Biochemist: The target is endoribonuclease YbeY from Betaproteobacteria: MNPELSLSVQYGVAEPRLPRWRLRRWAQRALDGAARDGLAECARAELSLRLVGQAEGRRLNHAYRERDYATNVLTFEYGTDPLGTARGDIVICVPVLAREAREQGKTLLDHAAHLTVHGVLHALGYDHIKARDARRMEALETAILTGMRIADPYA

The starting binder is a nanobody: ELQLVESGGGLVQAGGSLTVSCAASGSTLRYFNVGWSRQAPGKERELVAEIGEFGSIYYADTVKGRFTISRDNAKNTLYLQMNSLKPEDTAMYYCAASLHYIRGGRLPTYWGQGTQVTVSG

Backbone model:
């Protein structure tokens, strides 16, 4: 059973290497993986993904996390309604994404895929506060990424 | 629940070096954004350095080039190496762990009790 994805992509900053179809592919793979895992019991997901620059990323991180610097990804989980639709917003800061990829020796695409999958899973209710939950989410992320021939980001 | 315990603070001469440590239990630090904040007497707490869960590092401008944050996942320990210390670095240094996602208004930050660093001029 393949859950339905509605993804709205918003470009607060241009990034030609991250077209809508690529981001949608990664988000759909994450949703499919979550459905197979069984923790996220949704028939569909309505998500937004906004790509932002340094200034907007800093403002959002300051407003919502009280940290006055741009972070890589912010996720807002709104829950699943009675009809089985999960909703969330994901914000990825492109300059931070690019810096992290360089520092870690990853391609921009591999790291963007990881951040997109990570954000989608959080929007679907996954977390990593307790070690058991973290291992479950980490294992799922790894399975999704390696299924797309992207190296295990937690190795 | 995640618990954080700082150590390694003390008195040091201006120009000197000191390493503070933060031992974690109850969960693994790599699952969190982890960092150091400091609070001098009569001042607001300020973020000094933070390592994101994916490895990116932030430093406050006032410490950049002098302080190095690092994480040892095998020991579940966060470090702050402080070089070229100045009297204005005198503060209580707190270890903190936090998250990047918002769920139903929950945004927990886990704090240690702090370790005092005093830089004599």
């Amino acid at each position: 059973m393949n859950p339905e994805l509605s993804l709205s992509v918003q470009y607060g900053v241009a990034e030609p290497r991250l077209p809508r179809w690529r981001l949608r592919r990664w988000a759909q793979r994450a949703l499919d993986g979550a459905a197979r895992d069984g923790l996220a019991e949704c028939a569909r997901a309505e998500l937004s993904l906004r790509l932002v620059g340094q200034a907007e990323g800093r403002r959002l991180n300051h407003a919502y996390r009280e940290r006055d610097y741009a972070t890589n990804v912010l996720t807002f989980e709104y829950g699943t309604d009675p009809l089985g639709t999960a909703r969330g917003d994901i914000v990825i800061c492109v300059p931070v994404l690019a810096r992290e990829a360089r520092e870690q020796g990853k391609t921009l695409l591999d790291h963007a895929a990881h951040l997109t999958v990570h954000g989608v899973l959080h929007a679907l209710g996954y977390d990593h506060i307790k070690a058991r939950d973290a291992r479950r989410m980490e294992a799922l992320e790894t399975a999704i990424l390696t299924g797309m021939r992207i190296a295990d980001p937690y190795a | 629940e995640l618990q954080l315990v700082e150590s390694g603070g003390g008195l040091v001469q201006a120009g000197g070096s000191l390493t503070v440590s933060c031992a974690a239990s109850g969960s693994t630090l790599r699952y969190f954004n982890v960092g150091w904040s400091r609070q001098a007497p009569g001042k607001e707490r300020e973020l000094v350095a933070e390592i994101g869960e994916f490895g990116s590092i932030y430093y406050a401008d006032t410490v950049k080039g002098r302080f190095t944050i690092s994480r040892d996942n095998a020991k579940n320990t966060l470090y702050l190496q402080m070089n070229s210390l100045k009297p204005e670095d005198t503060a209580m240094y707190y270890c903190a762990a936090s998250l990047h996602y918002i769920r139903g208004g929950r945004l927990p930050t886990y704090w240690g009790q702090g370790t005092q660093v005093t830089v004599s001029g």

Where do they meet?

Structural biologist: The site spans a target strand from Val73 to Glu77, a patch around Arg65, Arg67 and Tyr69, a helix bearing His118 and His122, and the loop after it. Structures and outcomes here are all computed, with no assay behind them. Numbering is sequential along each chain, rather than by an antibody scheme.

Biochemist: Does Y101V reduce the starting binder's hold on the target?

Structural biologist: No, the predicted hold becomes firmer. In CDR3, Tyr101 lies against the target's Thr75, His122 and Asp127. Valine keeps only His122, while the binder's neighbouring His100 gains contact with target Leu74. A compact side chain may let the loop settle better. This variant becomes the running best.

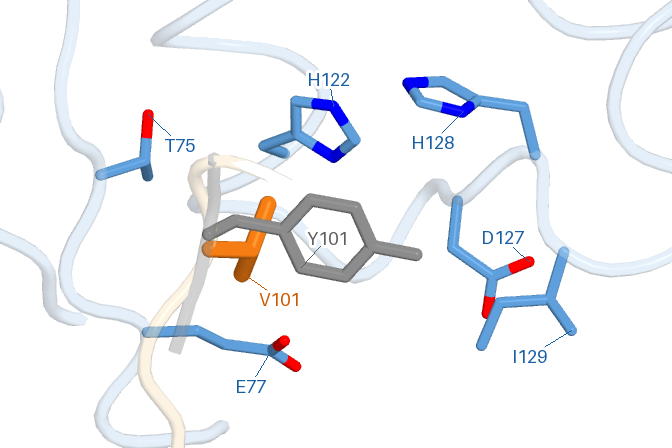
Y101V near target Thr75, His122 and Asp127, with the old side chain gray, the new one orange and target residues blue. The close-ups each come from a single predicted structure, whose polar contacts are dashed; the text goes by what most predictions agree on, which may be fewer bonds.

Biochemist: Does Y31F/F54Y lose or gain affinity relative to the running best?

Structural biologist: It loses predicted affinity and is set aside. In CDR1, Phe31 keeps tyrosine's contacts with target His128, Ala134 and Glu138. In CDR2, Tyr54 preserves phenylalanine's packing and adds a hydrogen bond to target His118. These contacts don't explain the loss, and neither mutation can be blamed alone.

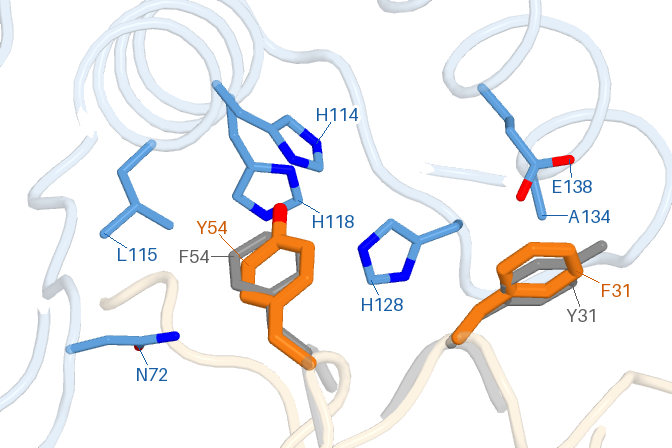
Y31F/F54Y with target His118, His128, Ala134 and Glu138.

Biochemist: Would H100W be expected to raise or lower binding?

Structural biologist: Lower it, most likely, so histidine stays. Tryptophan keeps the backbone bond to target Thr75 and reaches His118, Gly119 and His122, but gives up contact with Arg65 and a hydrogen bond to Thr71. The larger ring may fit poorly beside the strand despite its reach.

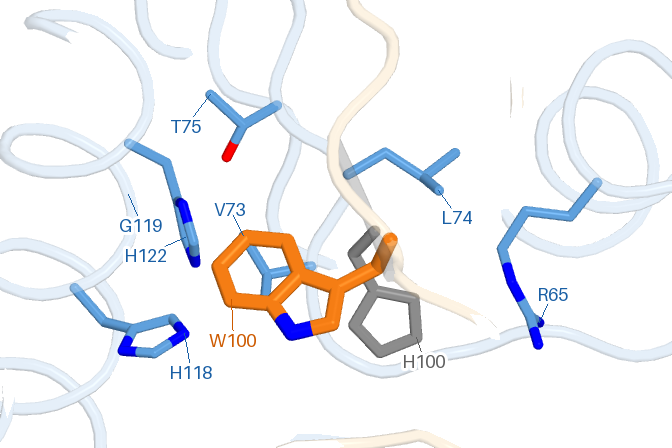
H100W with target Arg65, Thr75, His118 and His122.

Biochemist: True or false: E50I would boost affinity.

Structural biologist: False; predicted affinity falls sharply, so glutamate stays. Glu50 in CDR2 forms salt bridges with target Arg65 and Arg67 and a hydrogen bond to Tyr69. Isoleucine can form neither kind of bond with its side chain, a likely cause, though the variant cannot be placed reliably on the target.

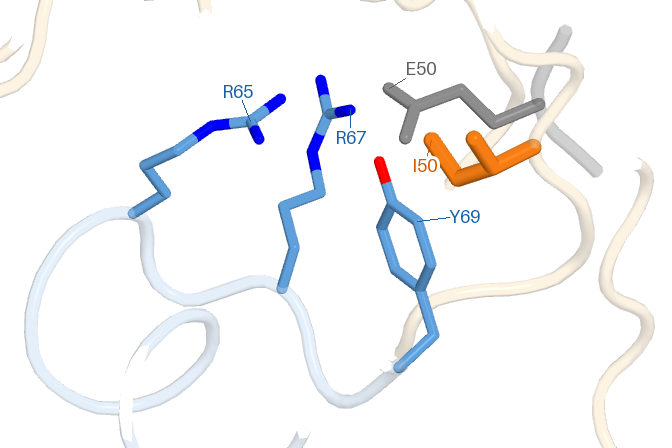
E50I with target Arg65, Arg67 and Tyr69.

Biochemist: Does V101R weaken the hold?

Structural biologist: Yes, the modelled hold is reduced. Arginine adds salt bridges to target Glu77 and Asp127, while the binder's Tyr31 loses its packing against target Glu138. As with tyrosine, size seems to cost more here than the extra contacts repay. Valine stays.

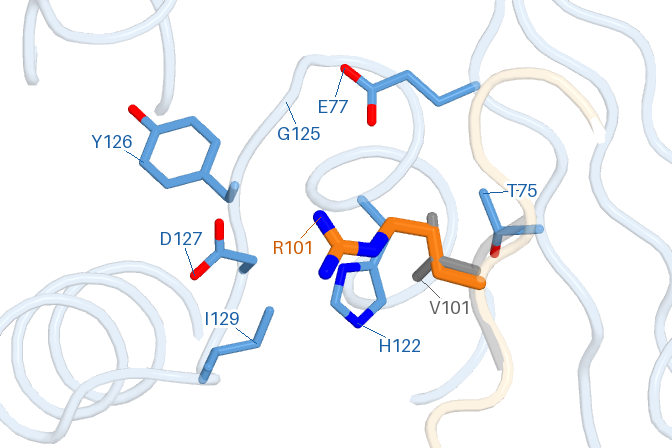
V101R with target Glu77, His122 and Asp127.

Biochemist: Does the Y58W variant lose or gain affinity?

Structural biologist: Neither, by the prediction. Both rings at this CDR2 position rest against target Tyr69, and the larger one finds no new partner. The running best keeps tyrosine.

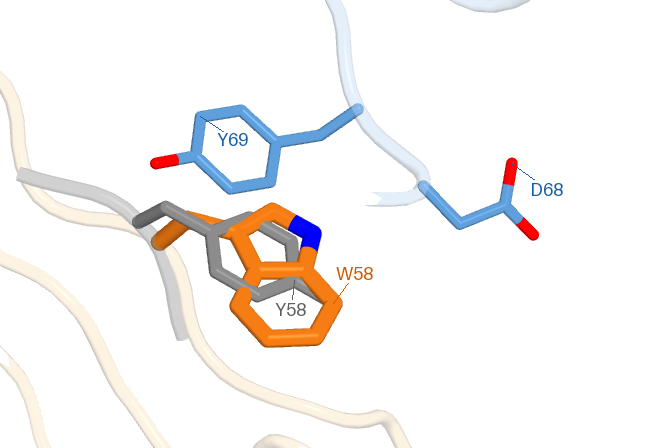
Y58W with target Asp68 and Tyr69.

Biochemist: Would F54H/L107E raise or lower binding?

Structural biologist: Neither; binding is expected to stay about the same, and the pair is dropped. The binder's His54 still lies against the target helix, and Glu107 in CDR3 adds salt bridges to target Arg65 and Arg67. However, binder Leu99 and His100 lose hydrogen bonds to target Arg65 and Thr71, respectively. Gains and losses may cancel.

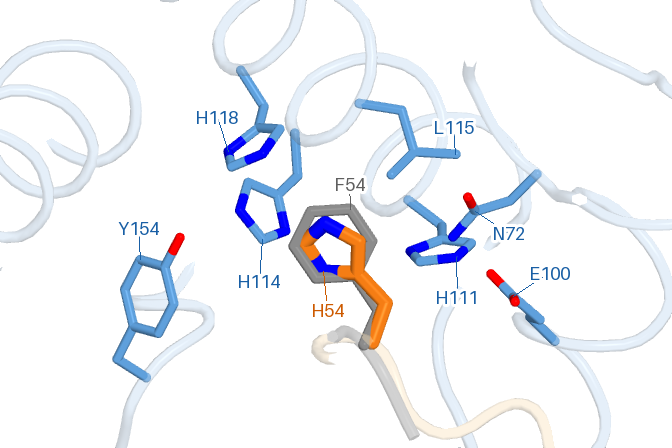
F54H with target His111, Leu115 and His118.

Biochemist: True or false: E53R/V101S would boost affinity.

Structural biologist: False; computed affinity drops steeply, and no trustworthy bound arrangement emerges. In the running best, Glu53 hydrogen-bonds to target His118 and Val101 touches target His122. Reversing the first residue's charge or making the second polar could disturb the fit against this helix, but their effects can't be separated. Neither is kept.

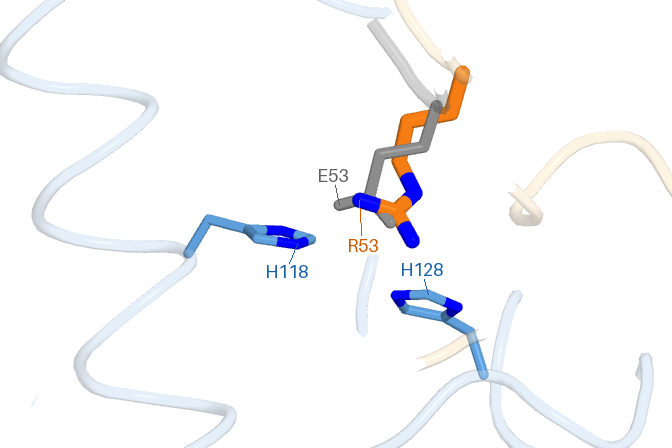
E53R, laid onto the earlier design's pose, with target His118 and His128.

Biochemist: Does I102Q loosen the binder's hold?

Structural biologist: Yes, the predicted hold weakens. Ile102 in CDR3 nestles against target Tyr64 and Phe76, while its backbone pairs with Thr75 and Glu77. Glutamine retains all this and adds a hydrogen bond to the Tyr64 backbone, but those aromatic rings probably prefer a hydrophobic neighbour. Isoleucine stays.

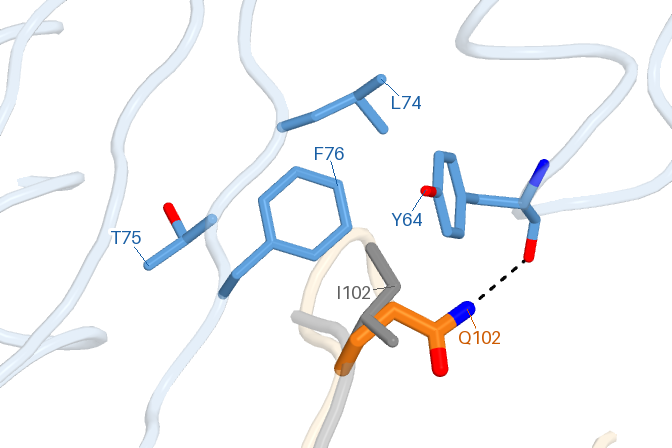
I102Q with target Tyr64, Thr75 and Phe76.

Biochemist: Does Y31Q/H100Y gain affinity or lose it?

Structural biologist: It loses affinity in the prediction and is left behind. The binder's Gln31 keeps target His128 but loses Ala134 and Glu138. Its Tyr100, like tryptophan earlier, gives up target Arg65 and Thr71. This variant alone can't tell us which loss matters.

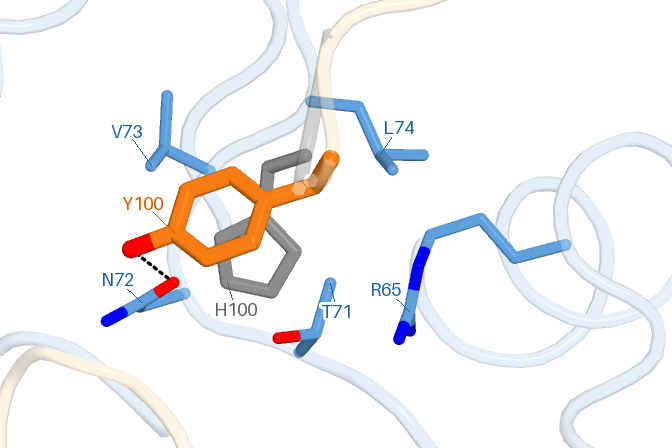
H100Y with target Arg65, Thr71, Val73 and Leu74.

Biochemist: Would S98D be expected to raise or lower binding?

Structural biologist: Raise it, most likely. Ser98 in CDR3 hydrogen-bonds to target Arg65, whereas aspartate forms salt bridges with both Arg65 and Arg67. Matching that positive patch appears to outweigh the loss of a backbone hydrogen bond from binder Leu99. S98D joins Y101V in the running best.

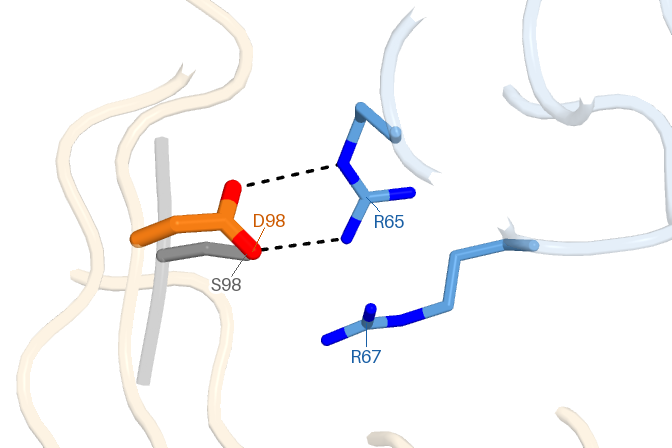
S98D with target Arg65 and Arg67.

Biochemist: True or false: G52I would boost affinity.

Structural biologist: True, predicted affinity goes up. Gly52 in CDR2 has no lasting contact with the target. Isoleucine reaches target Tyr69, and the binder's adjacent Glu53 gains a backbone hydrogen bond to target Asn72. The hydrophobic side chain plausibly fills unused space beside the ring. G52I is carried forward.

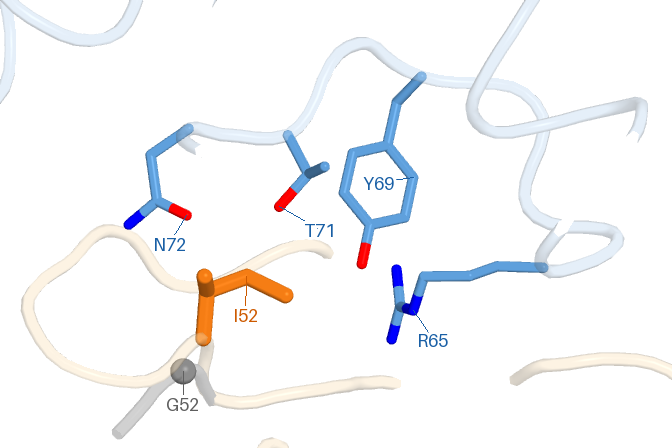
G52I with target Tyr69, Thr71 and Asn72.

Biochemist: Does Y31Q on its own reduce the hold?

Structural biologist: No, the modelled hold is essentially unaffected, and tyrosine stays. Glutamine loses a hydrogen bond to target Glu138, but this time keeps the packing against His128, Ala134 and Glu138. That points toward H100Y as the trouble in the earlier pair, although the running best has changed since.

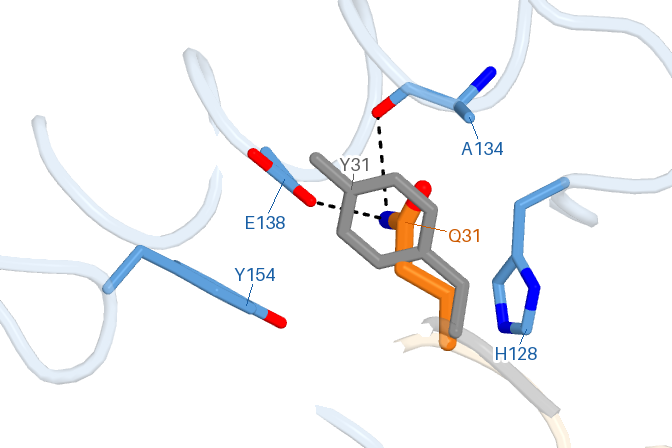
Y31Q with target His128, Ala134 and Glu138.

Biochemist: Does the I52R variant lose or gain affinity?

Structural biologist: It loses a great deal of predicted affinity. Arginine still touches target Tyr69, but brings its positive charge close to target Arg99, and binder Glu53 loses its backbone bond to target Asn72. Repulsion is a likely cause. Isoleucine stays.

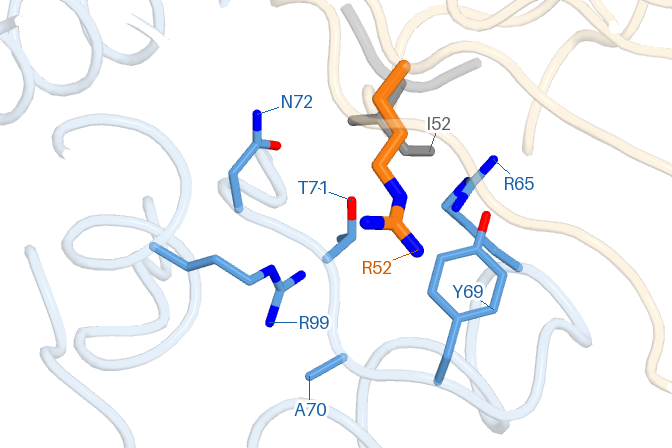
I52R with target Tyr69, Asn72 and Arg99.

Biochemist: Would Y110I raise or lower binding?

Structural biologist: Neither; computed binding is about unchanged. Tyr110 in CDR3 leans on target Ile129, which isoleucine only grazes, so that contact seems to contribute little. Tyrosine is retained.

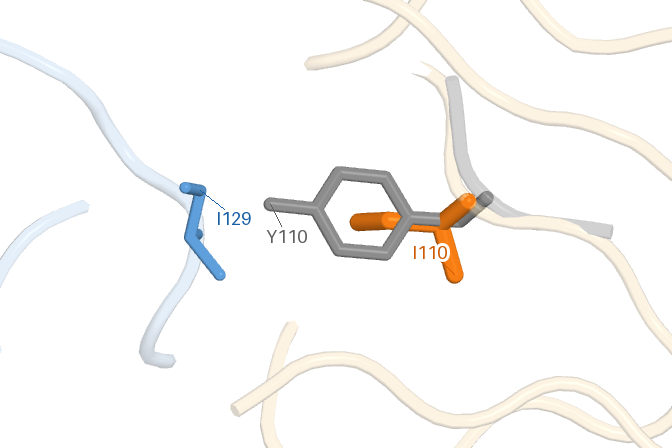
Y110I with target Ile129.

Biochemist: True or false: E50I would boost affinity in the current running best.

Structural biologist: False; predicted affinity goes down, though less severely than before. Isoleucine sits against target Tyr69 but forfeits the hydrogen bond to it and the salt bridges to Arg65 and Arg67. The binder's Asp98 and Ile52, now engaging the same patch, may cushion the loss. Glutamate stays.

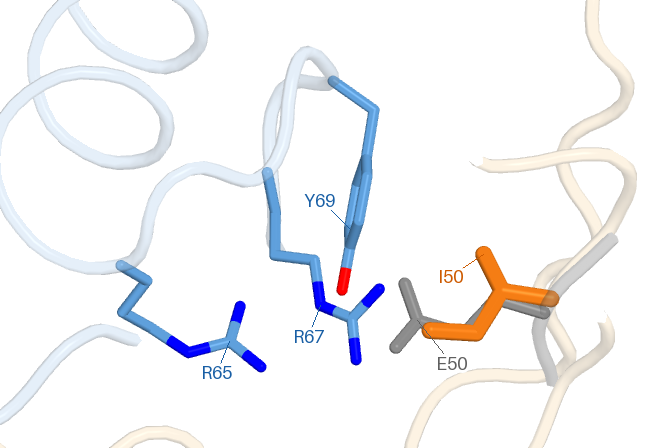
E50I with target Arg65, Arg67 and Tyr69.

Biochemist: Does R30E weaken the hold?

Structural biologist: No, the expected hold is much the same. Arg30 in CDR1 forms a salt bridge with target Glu138, while glutamate finds no consistent partner. That bridge appears dispensable, but nothing is gained, so arginine remains.

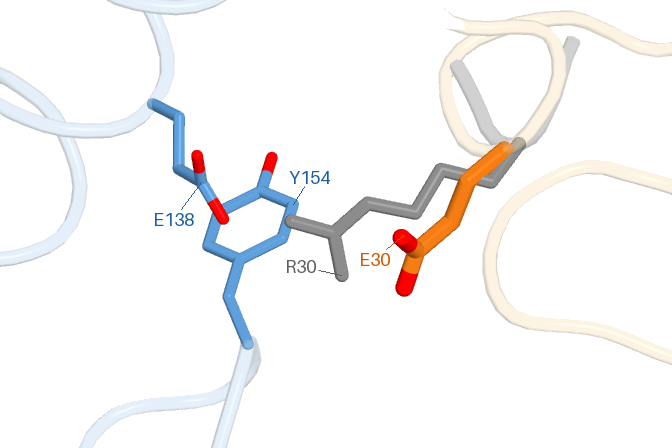
R30E with target Glu138 and Tyr154.

Biochemist: Does L99S/H100G lose or gain affinity?

Structural biologist: It gains predicted affinity and becomes the running best. In CDR3, Ser99 gives up leucine's packing against target His128 and Ile129 and only brushes His122. The binder's Gly100 sheds contacts with target Arg65, Val73 and Leu74 but keeps the backbone bond to Thr75. Elsewhere, binder Asp98 loses its bridge to target Arg67, the binder's N-terminus engages target Ile129, and its Arg30 bonds to the backbone of target Tyr154. Smaller side chains may let the binder seat differently, though neither mutation can take the credit alone.

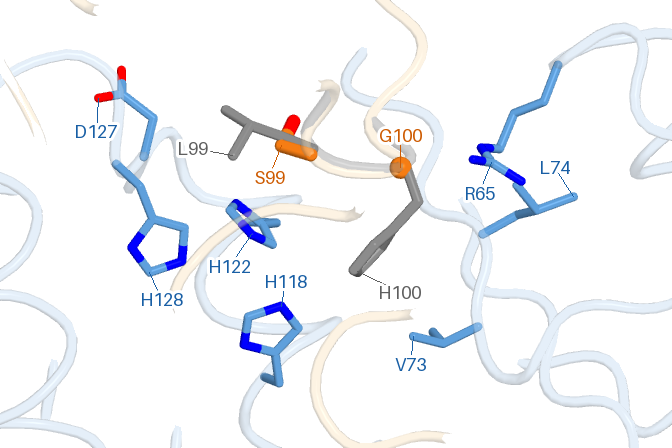
L99S/H100G with target Arg65, Leu74, His122 and His128.

Biochemist: Which design is best overall?

Structural biologist: The one carrying G52I/S98D/L99S/H100G/Y101V. It is predicted to bind far better than the start, with a confidently modelled interface. Its sequence is: ELQLVESGGGLVQAGGSLTVSCAASGSTLRYFNVGWSRQAPGKERELVAEIIEFGSIYYADTVKGRFTISRDNAKNTLYLQMNSLKPEDTAMYYCAADSGVIRGGRLPTYWGQGTQVTVSG

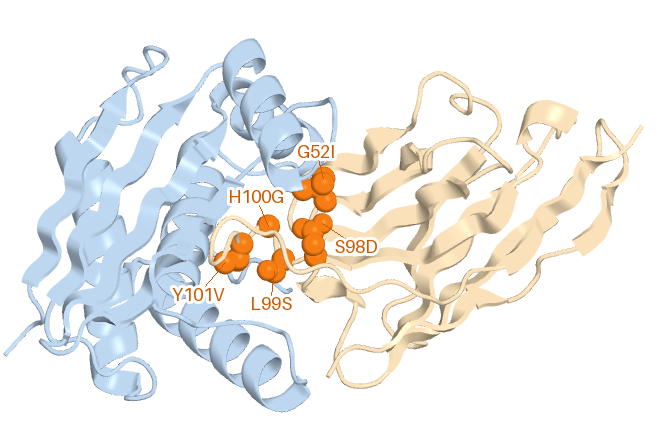
The whole final complex, with the target pale blue, the binder pale orange and side chains that differ from the start as orange spheres.

Biochemist: What does this target want from a binder?

Structural biologist: The predictions favor acidic side chains at binder positions 50 and 98, facing the target's Arg65 and Arg67 patch, and a hydrophobic one at 52, against target Tyr69. They favor a CDR3 whose backbone pairs with target Thr75 and Glu77, with a compact valine at 101 and a hydrophobic isoleucine at 102. Small residues at 99 and 100 help when introduced together. The best design also keeps Glu53 and Phe54 against the target's His118 helix, though neither is tested alone.

Binder positions 30, 31, 58 and 110 tolerate the single mutations tried. The predictions argue against removing the charge at 50, placing arginine at 52, putting larger rings at 100 or long side chains at 101, and making 102 polar, even where the change adds a hydrogen bond or salt bridge.